Biochemist: The target is an acylphosphatase from Bacteroidota: MPIAFEITIKGKVQGVFYRASTRDKATELGISGWCMNLDNGDVLIHAEGERVDLNALLLWCKVGPPKAKVDQVLHRETELKNYSGFRIRRA

The starting nanobody, numbered sequentially along its chain, is: EVQLLESGGGEVQPGGSLRLSCAASGFTVSDGLMSWYRQAPGKQREWVSVIFRDGTTVYAESVKGRFTISRDNAKNTLYLQMSSLRAEDTAVYYCTSKMKADDSEGDKIQYWGQGTLVTVKP

In silico complex, binder last:
Amino acid sequence: MPIAFEITIKGKVQGVFYRASTRDKATELGISGWCMNLDNGDVLIHAEGERVDLNALLLWCKVGPPKAKVDQVLHRETELKNYSGFRIRRA
Amino acid sequence: EVQLLESGGGEVQPGGSLRLSCAASGFTVSDGLMSWYRQAPGKQREWVSVIFRDGTTVYAESVKGRFTISRDNAKNTLYLQMSSLRAEDTAVYYCTSKMKADDSEGDKIQYWGQGTLVTVKP
């Protein structure tokens, strides 16, 4: 049964292809949902999938793409919305 | 036909090393999401490591620093180099590949090998 995580990425994570890289990794893992830039400089992710795949995504998020400097990754389980595919969402 | 065949399992002392191999056919290992999973007796199958198509690797915390996933595109083979082995690493290890069944986004099929047994003696 799929579950949902809300993931918050803090650091130098905007303008470094973080959202595009997240979409690519999520798609490879079979994770659905979205990611977006927040006004405070964070990246917010809603991710739905199997727990093992979500845990792999979380571990990747701690590294991020080469130009990112990830200071903190926070996550919580949240409500499943049953999204199809993974998309970059605009504010 | 996609096929995955694991080898390299066996008995080893604590602190020892093994290299697992997974020979792939029916696809190119660099085109799929390649992973290792393991299942200890009486436990649920758990994820060990993944190598993404771009070569990025990710590990479960329990194996990070001890295990290394890699692939050899010329031999179409996925590897798991295991070192500093512990009794808790005893399990059947499975090679997997996750690929699209068609062009639809998010719809992927996971293919599994038959597994290879690793036993770390107390």

All structures and outcomes here come from computed predictions, not measurements.

What do D54K, Y59P and K108A do together?

Structural biologist: Binder Asp54, in CDR2, forms a salt bridge with target Lys25. Binder Tyr59 grazes target Leu59, and binder Lys108 grazes target Thr27 and Glu28. The result is a predicted loss, with no reliable placement on the target. Lysine facing lysine may repel, though the three effects cannot be separated.

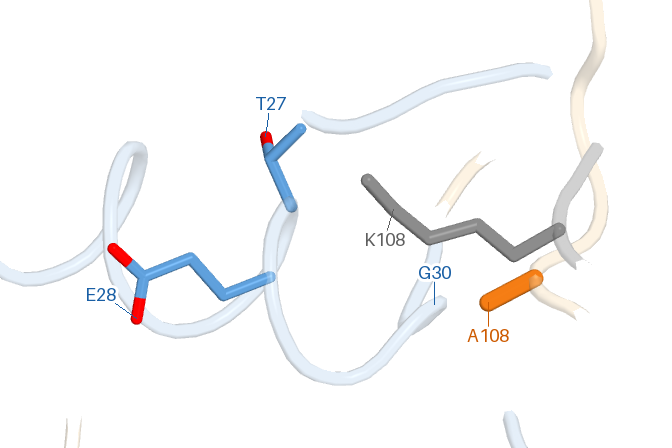
K108A is shown near target Thr27, Glu28 and Gly30, with the old side chain gray, the new one orange and target residues blue. Only one of the repeated predictions is pictured each time, with dashes for its possible hydrogen bonds; only those that persist from model to model count as bonds in the text.

Biochemist: What about G32A?

Structural biologist: Gly32, in CDR1, has no stable contact with the target. Alanine brings a predicted gain and joins the running best. It makes no stable contact either, so contacts don't explain the gain.

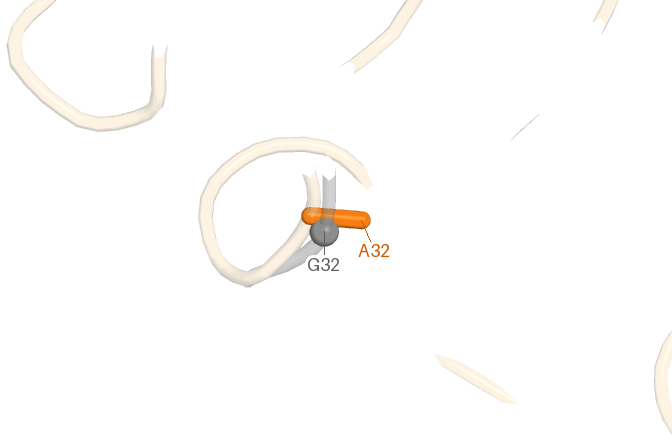
G32A is shown with no target residue close enough to draw.

Biochemist: And G106F?

Structural biologist: Gly106, in CDR3, has no regular partner. This is a large predicted gain, and it is kept. The new ring rests against target Thr27 and Gly85, while binder Lys108 now hydrogen-bonds to the Thr27 backbone and meets target Gly30. The phenylalanine probably covers surface that glycine cannot reach and settles the loop.

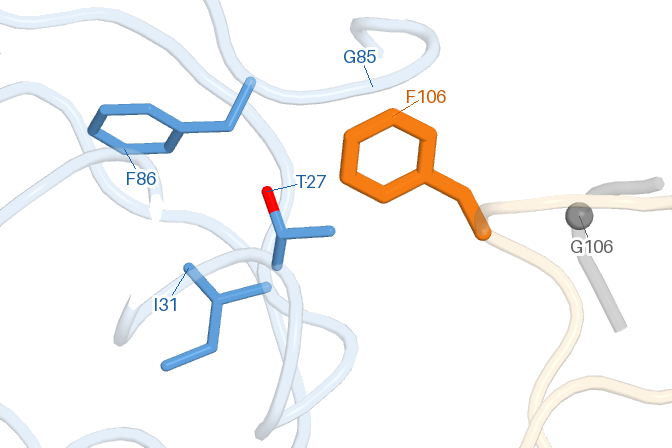
G106F is shown with target Thr27, Ile31, Gly85 and Phe86.

Biochemist: How does A32G fare in that background?

Structural biologist: Binder Ala32 has no lasting target contact. Restoring glycine causes a large predicted loss, so alanine stays. Neither residue engages the target; perhaps alanine limits the flexibility of CDR1.

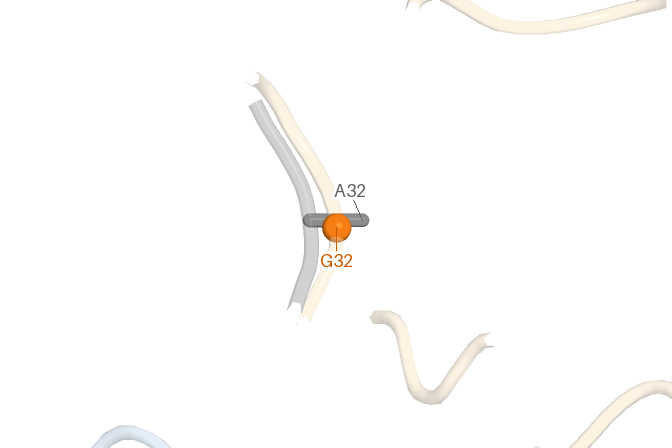
A32G is shown with no target residue within drawing range.

Biochemist: What happens with K98Y and K108H?

Structural biologist: In CDR3, Lys98 forms a salt bridge with target Asp53 and a hydrogen bond to the target's Leu29 backbone, while Lys108 engages target Thr27 and Gly30. The candidate shows a large predicted loss and no dependable pose. Losing the charge pair is a plausible cause, but neither mutation is isolated.

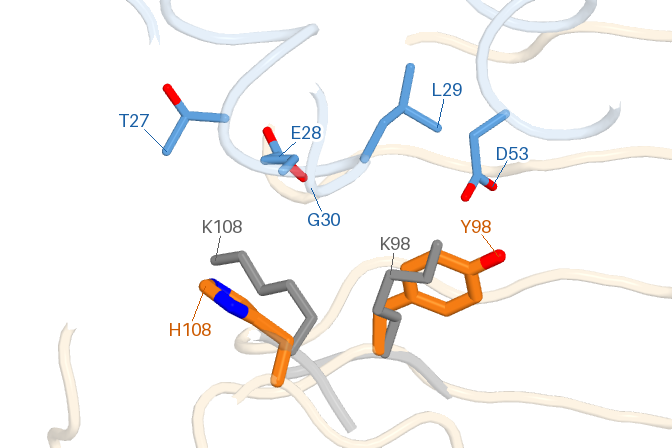
K98Y and K108H are overlaid on the earlier pose near target Thr27, Leu29, Gly30 and Asp53.

Biochemist: And D54Y with F106T?

Structural biologist: Binder Asp54 pairs with target Lys25, and binder Phe106 lies against target Thr27 and Gly85. A large predicted loss follows, leaving the placement uncertain. Removing a salt bridge and shrinking a broad ring could both contribute.

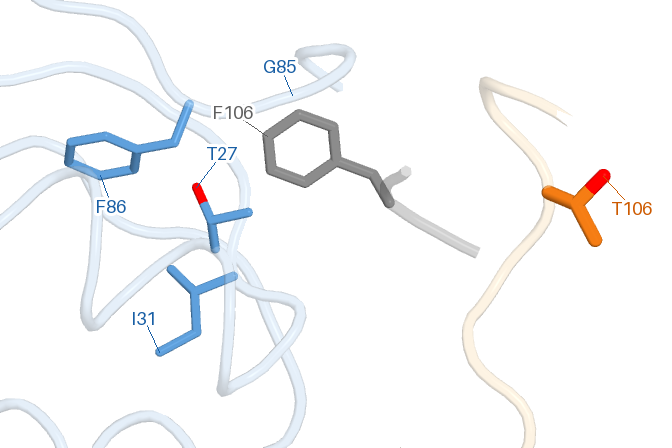
F106T is overlaid on the earlier pose near target Thr27, Ile31, Gly85 and Phe86.

Biochemist: What does R53L do alone?

Structural biologist: Arg53, in CDR2, leans on target Glu28 and makes a backbone hydrogen bond to it. Leucine gives a large predicted loss, with no trustworthy pose. A branched, nonpolar side chain probably suits this acidic neighbor less than a long, positive one.

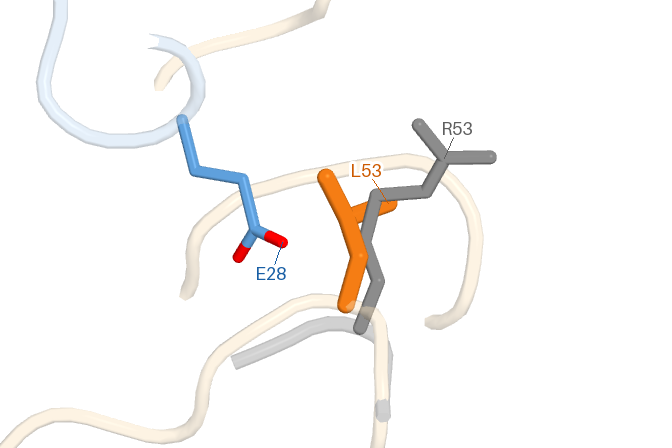
R53L is shown beside target Glu28.

Biochemist: How about L33M and D54Y?

Structural biologist: Leu33, in CDR1, sits against target Glu28 and Leu29, and binder Asp54 bridges to target Lys25. The predicted loss is large, and the pose is unresolved. Tyrosine cannot keep that salt bridge, although methionine may also fit poorly.

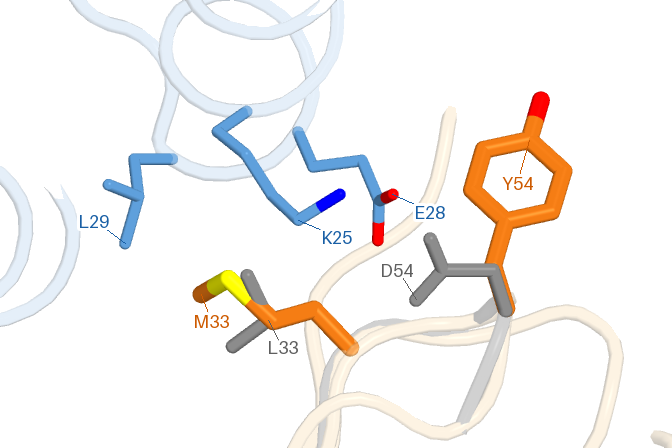
L33M and D54Y are overlaid on the earlier pose near target Lys25, Glu28 and Leu29.

Biochemist: What comes of T56S, E105D and I109N?

Structural biologist: Thr56, in CDR2, touches target Lys25. In CDR3, Glu105 touches target Thr27, while Ile109 has no consistent partner. Together the mutations produce a large predicted loss. Ser56 only brushes target Lys25 and Trp60, Asp105 and Asn109 hold no contact, and binder Lys108 loses its hydrogen bond. The smaller side chains may loosen both loops' fit.

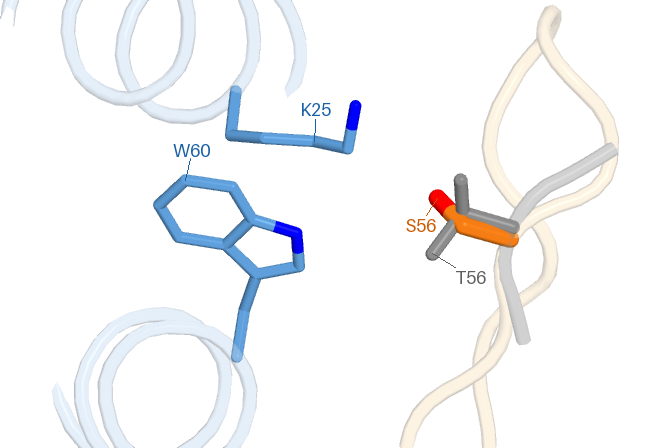
T56S is shown with target Lys25 and Trp60.

Biochemist: And F52Y with E105R?

Structural biologist: Phe52, in CDR2, nestles against target Lys25, Glu28 and Leu29, and binder Glu105 meets target Thr27. This candidate takes a large predicted loss and cannot be placed reliably. The added hydroxyl may crowd a snug site, or the charge reversal may disturb CDR3.

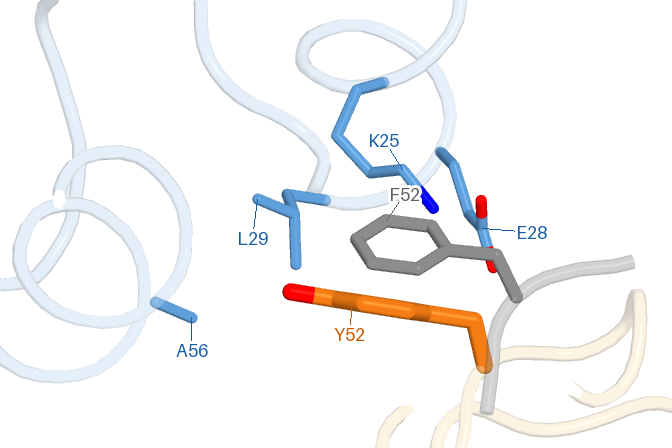
F52Y is shown with target Lys25, Glu28, Leu29 and Ala56.

Biochemist: What about Y59L and K108V?

Structural biologist: Binder Tyr59 skims target Leu59, while binder Lys108 bonds to the target's Thr27 backbone and touches its Gly30. The pair yields a large predicted gain and enters the running best. The new leucine still only skims the target. Val108 keeps the Gly30 contact without the hydrogen bond, and binder Phe106 now reaches target Ser84. A compact valine may let CDR3 sit better, but neither mutation can take sole credit.

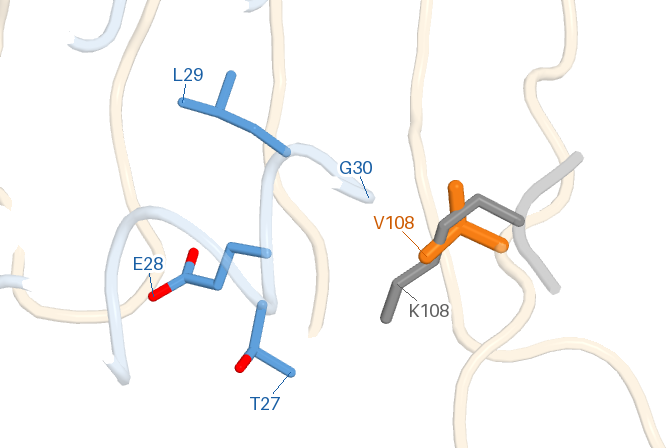
K108V is shown with target Thr27, Glu28, Leu29 and Gly30.

Biochemist: How do V58E and F106V compare?

Structural biologist: Val58, in CDR2, contacts target Leu59 and Trp60, and binder Phe106 covers target Ser84 and Gly85. They give a large predicted loss, without a credible pose. A charge against hydrophobic residues is probably costly, as may be the missing ring.

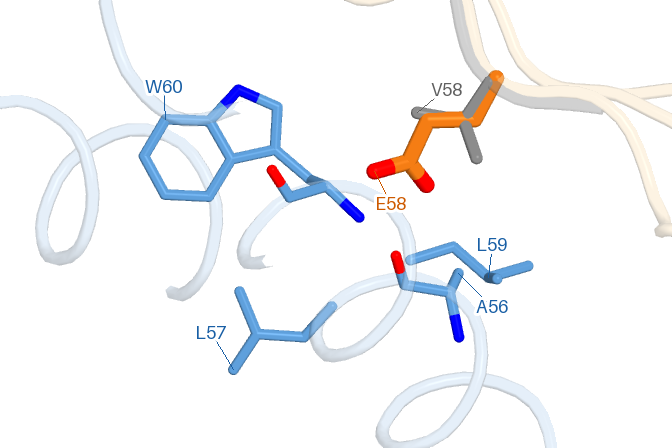
V58E is overlaid on the earlier pose near target Ala56, Leu57, Leu59 and Trp60.

Biochemist: What do R53K, D102P and D103G do?

Structural biologist: Binder Arg53 engages target Glu28, whereas Asp102 and Asp103, in CDR3, lack stable contacts. There is a predicted gain, and all three carry forward. Lys53 preserves both the packing and the backbone hydrogen bond, and Pro102 and Gly103 add no contact. The contacts leave the gain unexplained; loop shape or reduced negative charge might matter.

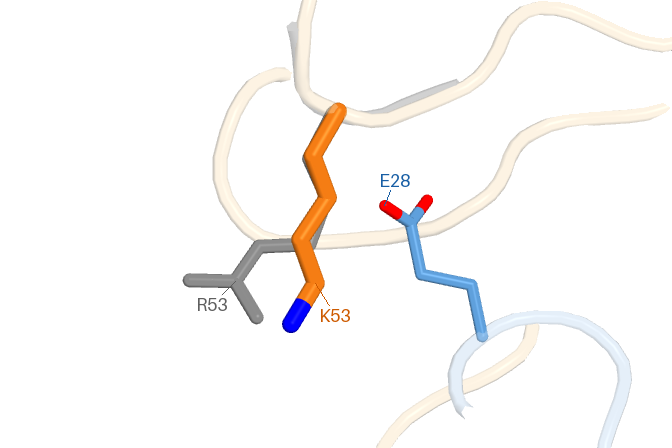
R53K is shown beside target Glu28.

Biochemist: And F52M by itself?

Structural biologist: Binder Phe52 lies across target Lys25, Glu28 and Leu29. Methionine brings a large predicted loss and no convincing placement. Hydrophobicity alone seems insufficient, suggesting that the ring's flat, rigid shape matters.

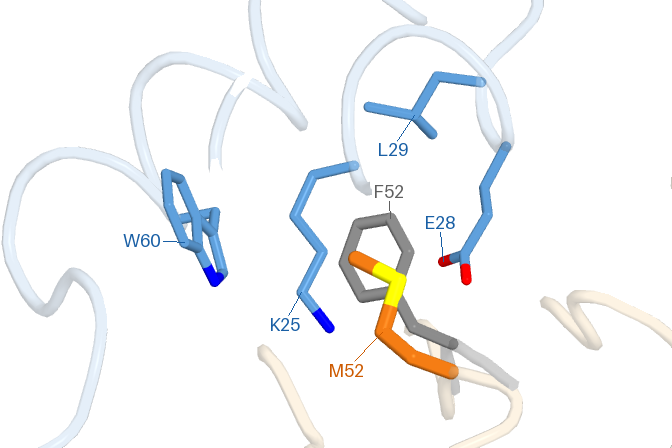
F52M is shown with target Lys25, Glu28, Leu29 and Trp60.

Biochemist: What about V108M?

Structural biologist: Binder Val108 rests on target Gly30. The prediction is essentially unchanged, so valine stays. Methionine keeps that contact, and framework Trp47 picks up target Val52. This position appears to accept either nonpolar side chain.

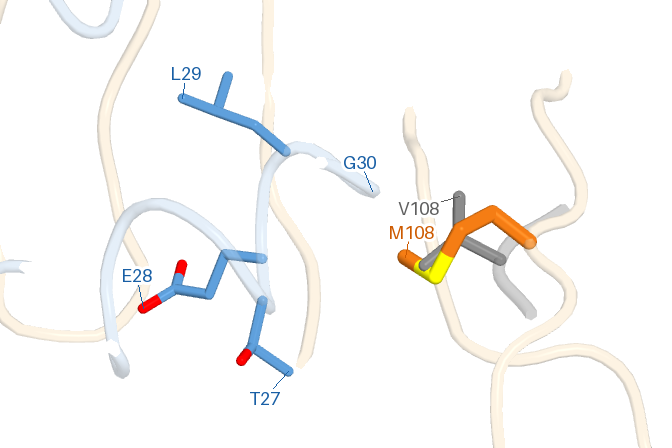
V108M is shown with target Thr27, Glu28, Leu29 and Gly30.

Biochemist: How does the candidate with D54E, V58W and K98W fare?

Structural biologist: Binder Asp54 pairs with target Lys25, binder Val58 meets target Leu59 and Trp60, and binder Lys98 holds target Leu29 and Asp53. It suffers a large predicted loss, with no clear pose. Two bulky tryptophans may crowd the interface, and one removes a charge partner. Glutamate's own effect is unknown.

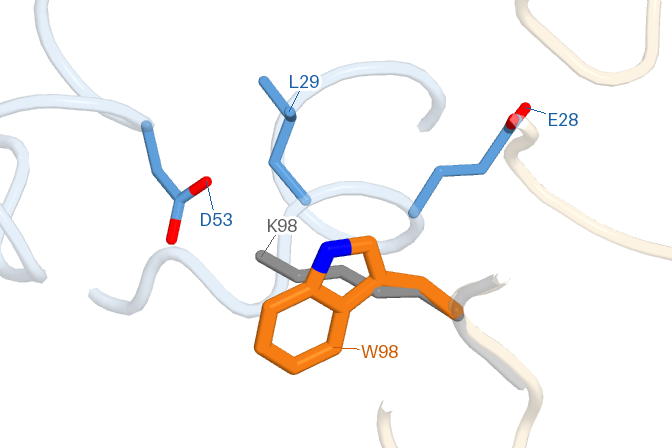
K98W is overlaid on the earlier pose near target Glu28, Leu29 and Asp53.

Biochemist: And T56Y with F106H?

Structural biologist: Binder Thr56 touches target Lys25, and binder Phe106 touches target Ser84 and Gly85. The prediction comes out about level, and neither is kept. His106 retains both contacts, while Tyr56 reaches target Trp60 and Val63 instead of Lys25. Binder Val58 loses target Trp60, and binder Trp47 gains target Val52. Histidine may stand in as a ring, or opposing effects may cancel.

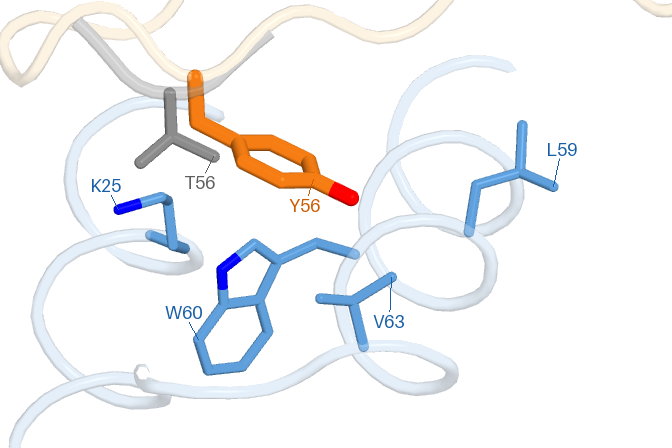
T56Y is shown with target Lys25, Leu59, Trp60 and Val63.

Biochemist: What follows from L33R and K98N?

Structural biologist: Binder Leu33 contacts target Glu28 and Leu29, and binder Lys98 engages target Leu29 and Asp53. The outcome is a large predicted loss, with the placement in doubt. Asparagine cannot form the salt bridge, and arginine may disrupt the packing around target Leu29.

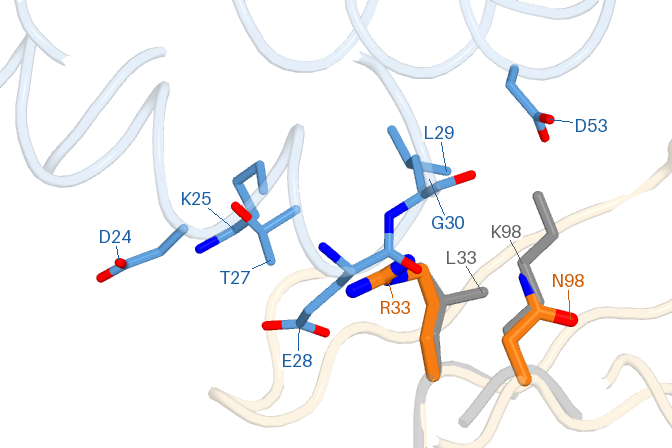
L33R and K98N are overlaid on the earlier pose near target Lys25, Glu28, Leu29 and Asp53.

Biochemist: What about L33H, F52M and V58M?

Structural biologist: Binder Leu33 and Phe52 share target Glu28 and Leu29, with the ring also on Lys25, while binder Val58 meets target Leu59 and Trp60. A large predicted loss results, with no reliable pose. F52M alone has a similar outcome, so the other two cannot be judged.

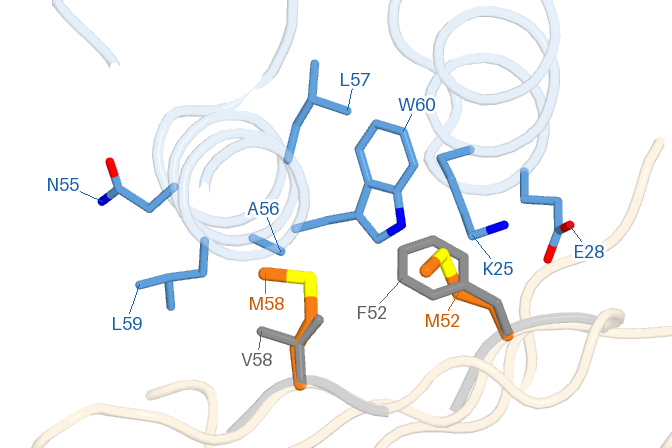
V58M and F52M are overlaid on the earlier pose near target Lys25, Glu28, Leu59 and Trp60.

Biochemist: Which candidate ranks best overall?

Structural biologist: The one carrying G32A, R53K, Y59L, D102P, D103G, G106F and K108V, a large predicted gain over the start with a confidently modelled interface. Its sequence is: EVQLLESGGGEVQPGGSLRLSCAASGFTVSDALMSWYRQAPGKQREWVSVIFKDGTTVLAESVKGRFTISRDNAKNTLYLQMSSLRAEDTAVYYCTSKMKAPGSEFDVIQYWGQGTLVTVKP

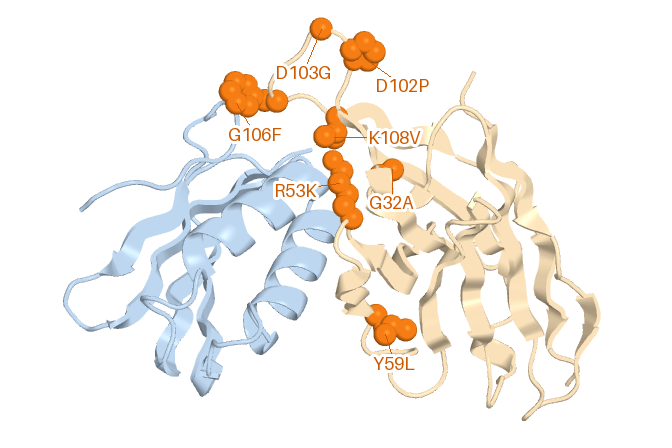
The final complex is shown with the target pale blue, the binder pale orange and side chains that differ from the start as orange spheres.

Biochemist: So what does this target want from a binder?

Structural biologist: The predictions favor nonpolar packing on its helices: binder Leu33 and Phe52 around target Glu28 and Leu29, and binder Trp47 and Val58 across target Ala56, Leu59 and Trp60. They also favor complementary charges, with binder Asp54 at target Lys25, binder Lys98 at target Asp53, and lysine or arginine at binder position 53 beside target Glu28. In CDR3, they prefer a ring at 106 against target Ser84 and Gly85, and accept valine or methionine at 108 over target Gly30. Alanine at binder position 32 is favored even without a contact.

The clearest things to avoid in the binder are glycine at 32 or 106, methionine at 52 and leucine at 53. Combined mutations also argue, less directly, against breaking either salt bridge, putting charge at 33 or 58, or placing a very bulky residue at 58.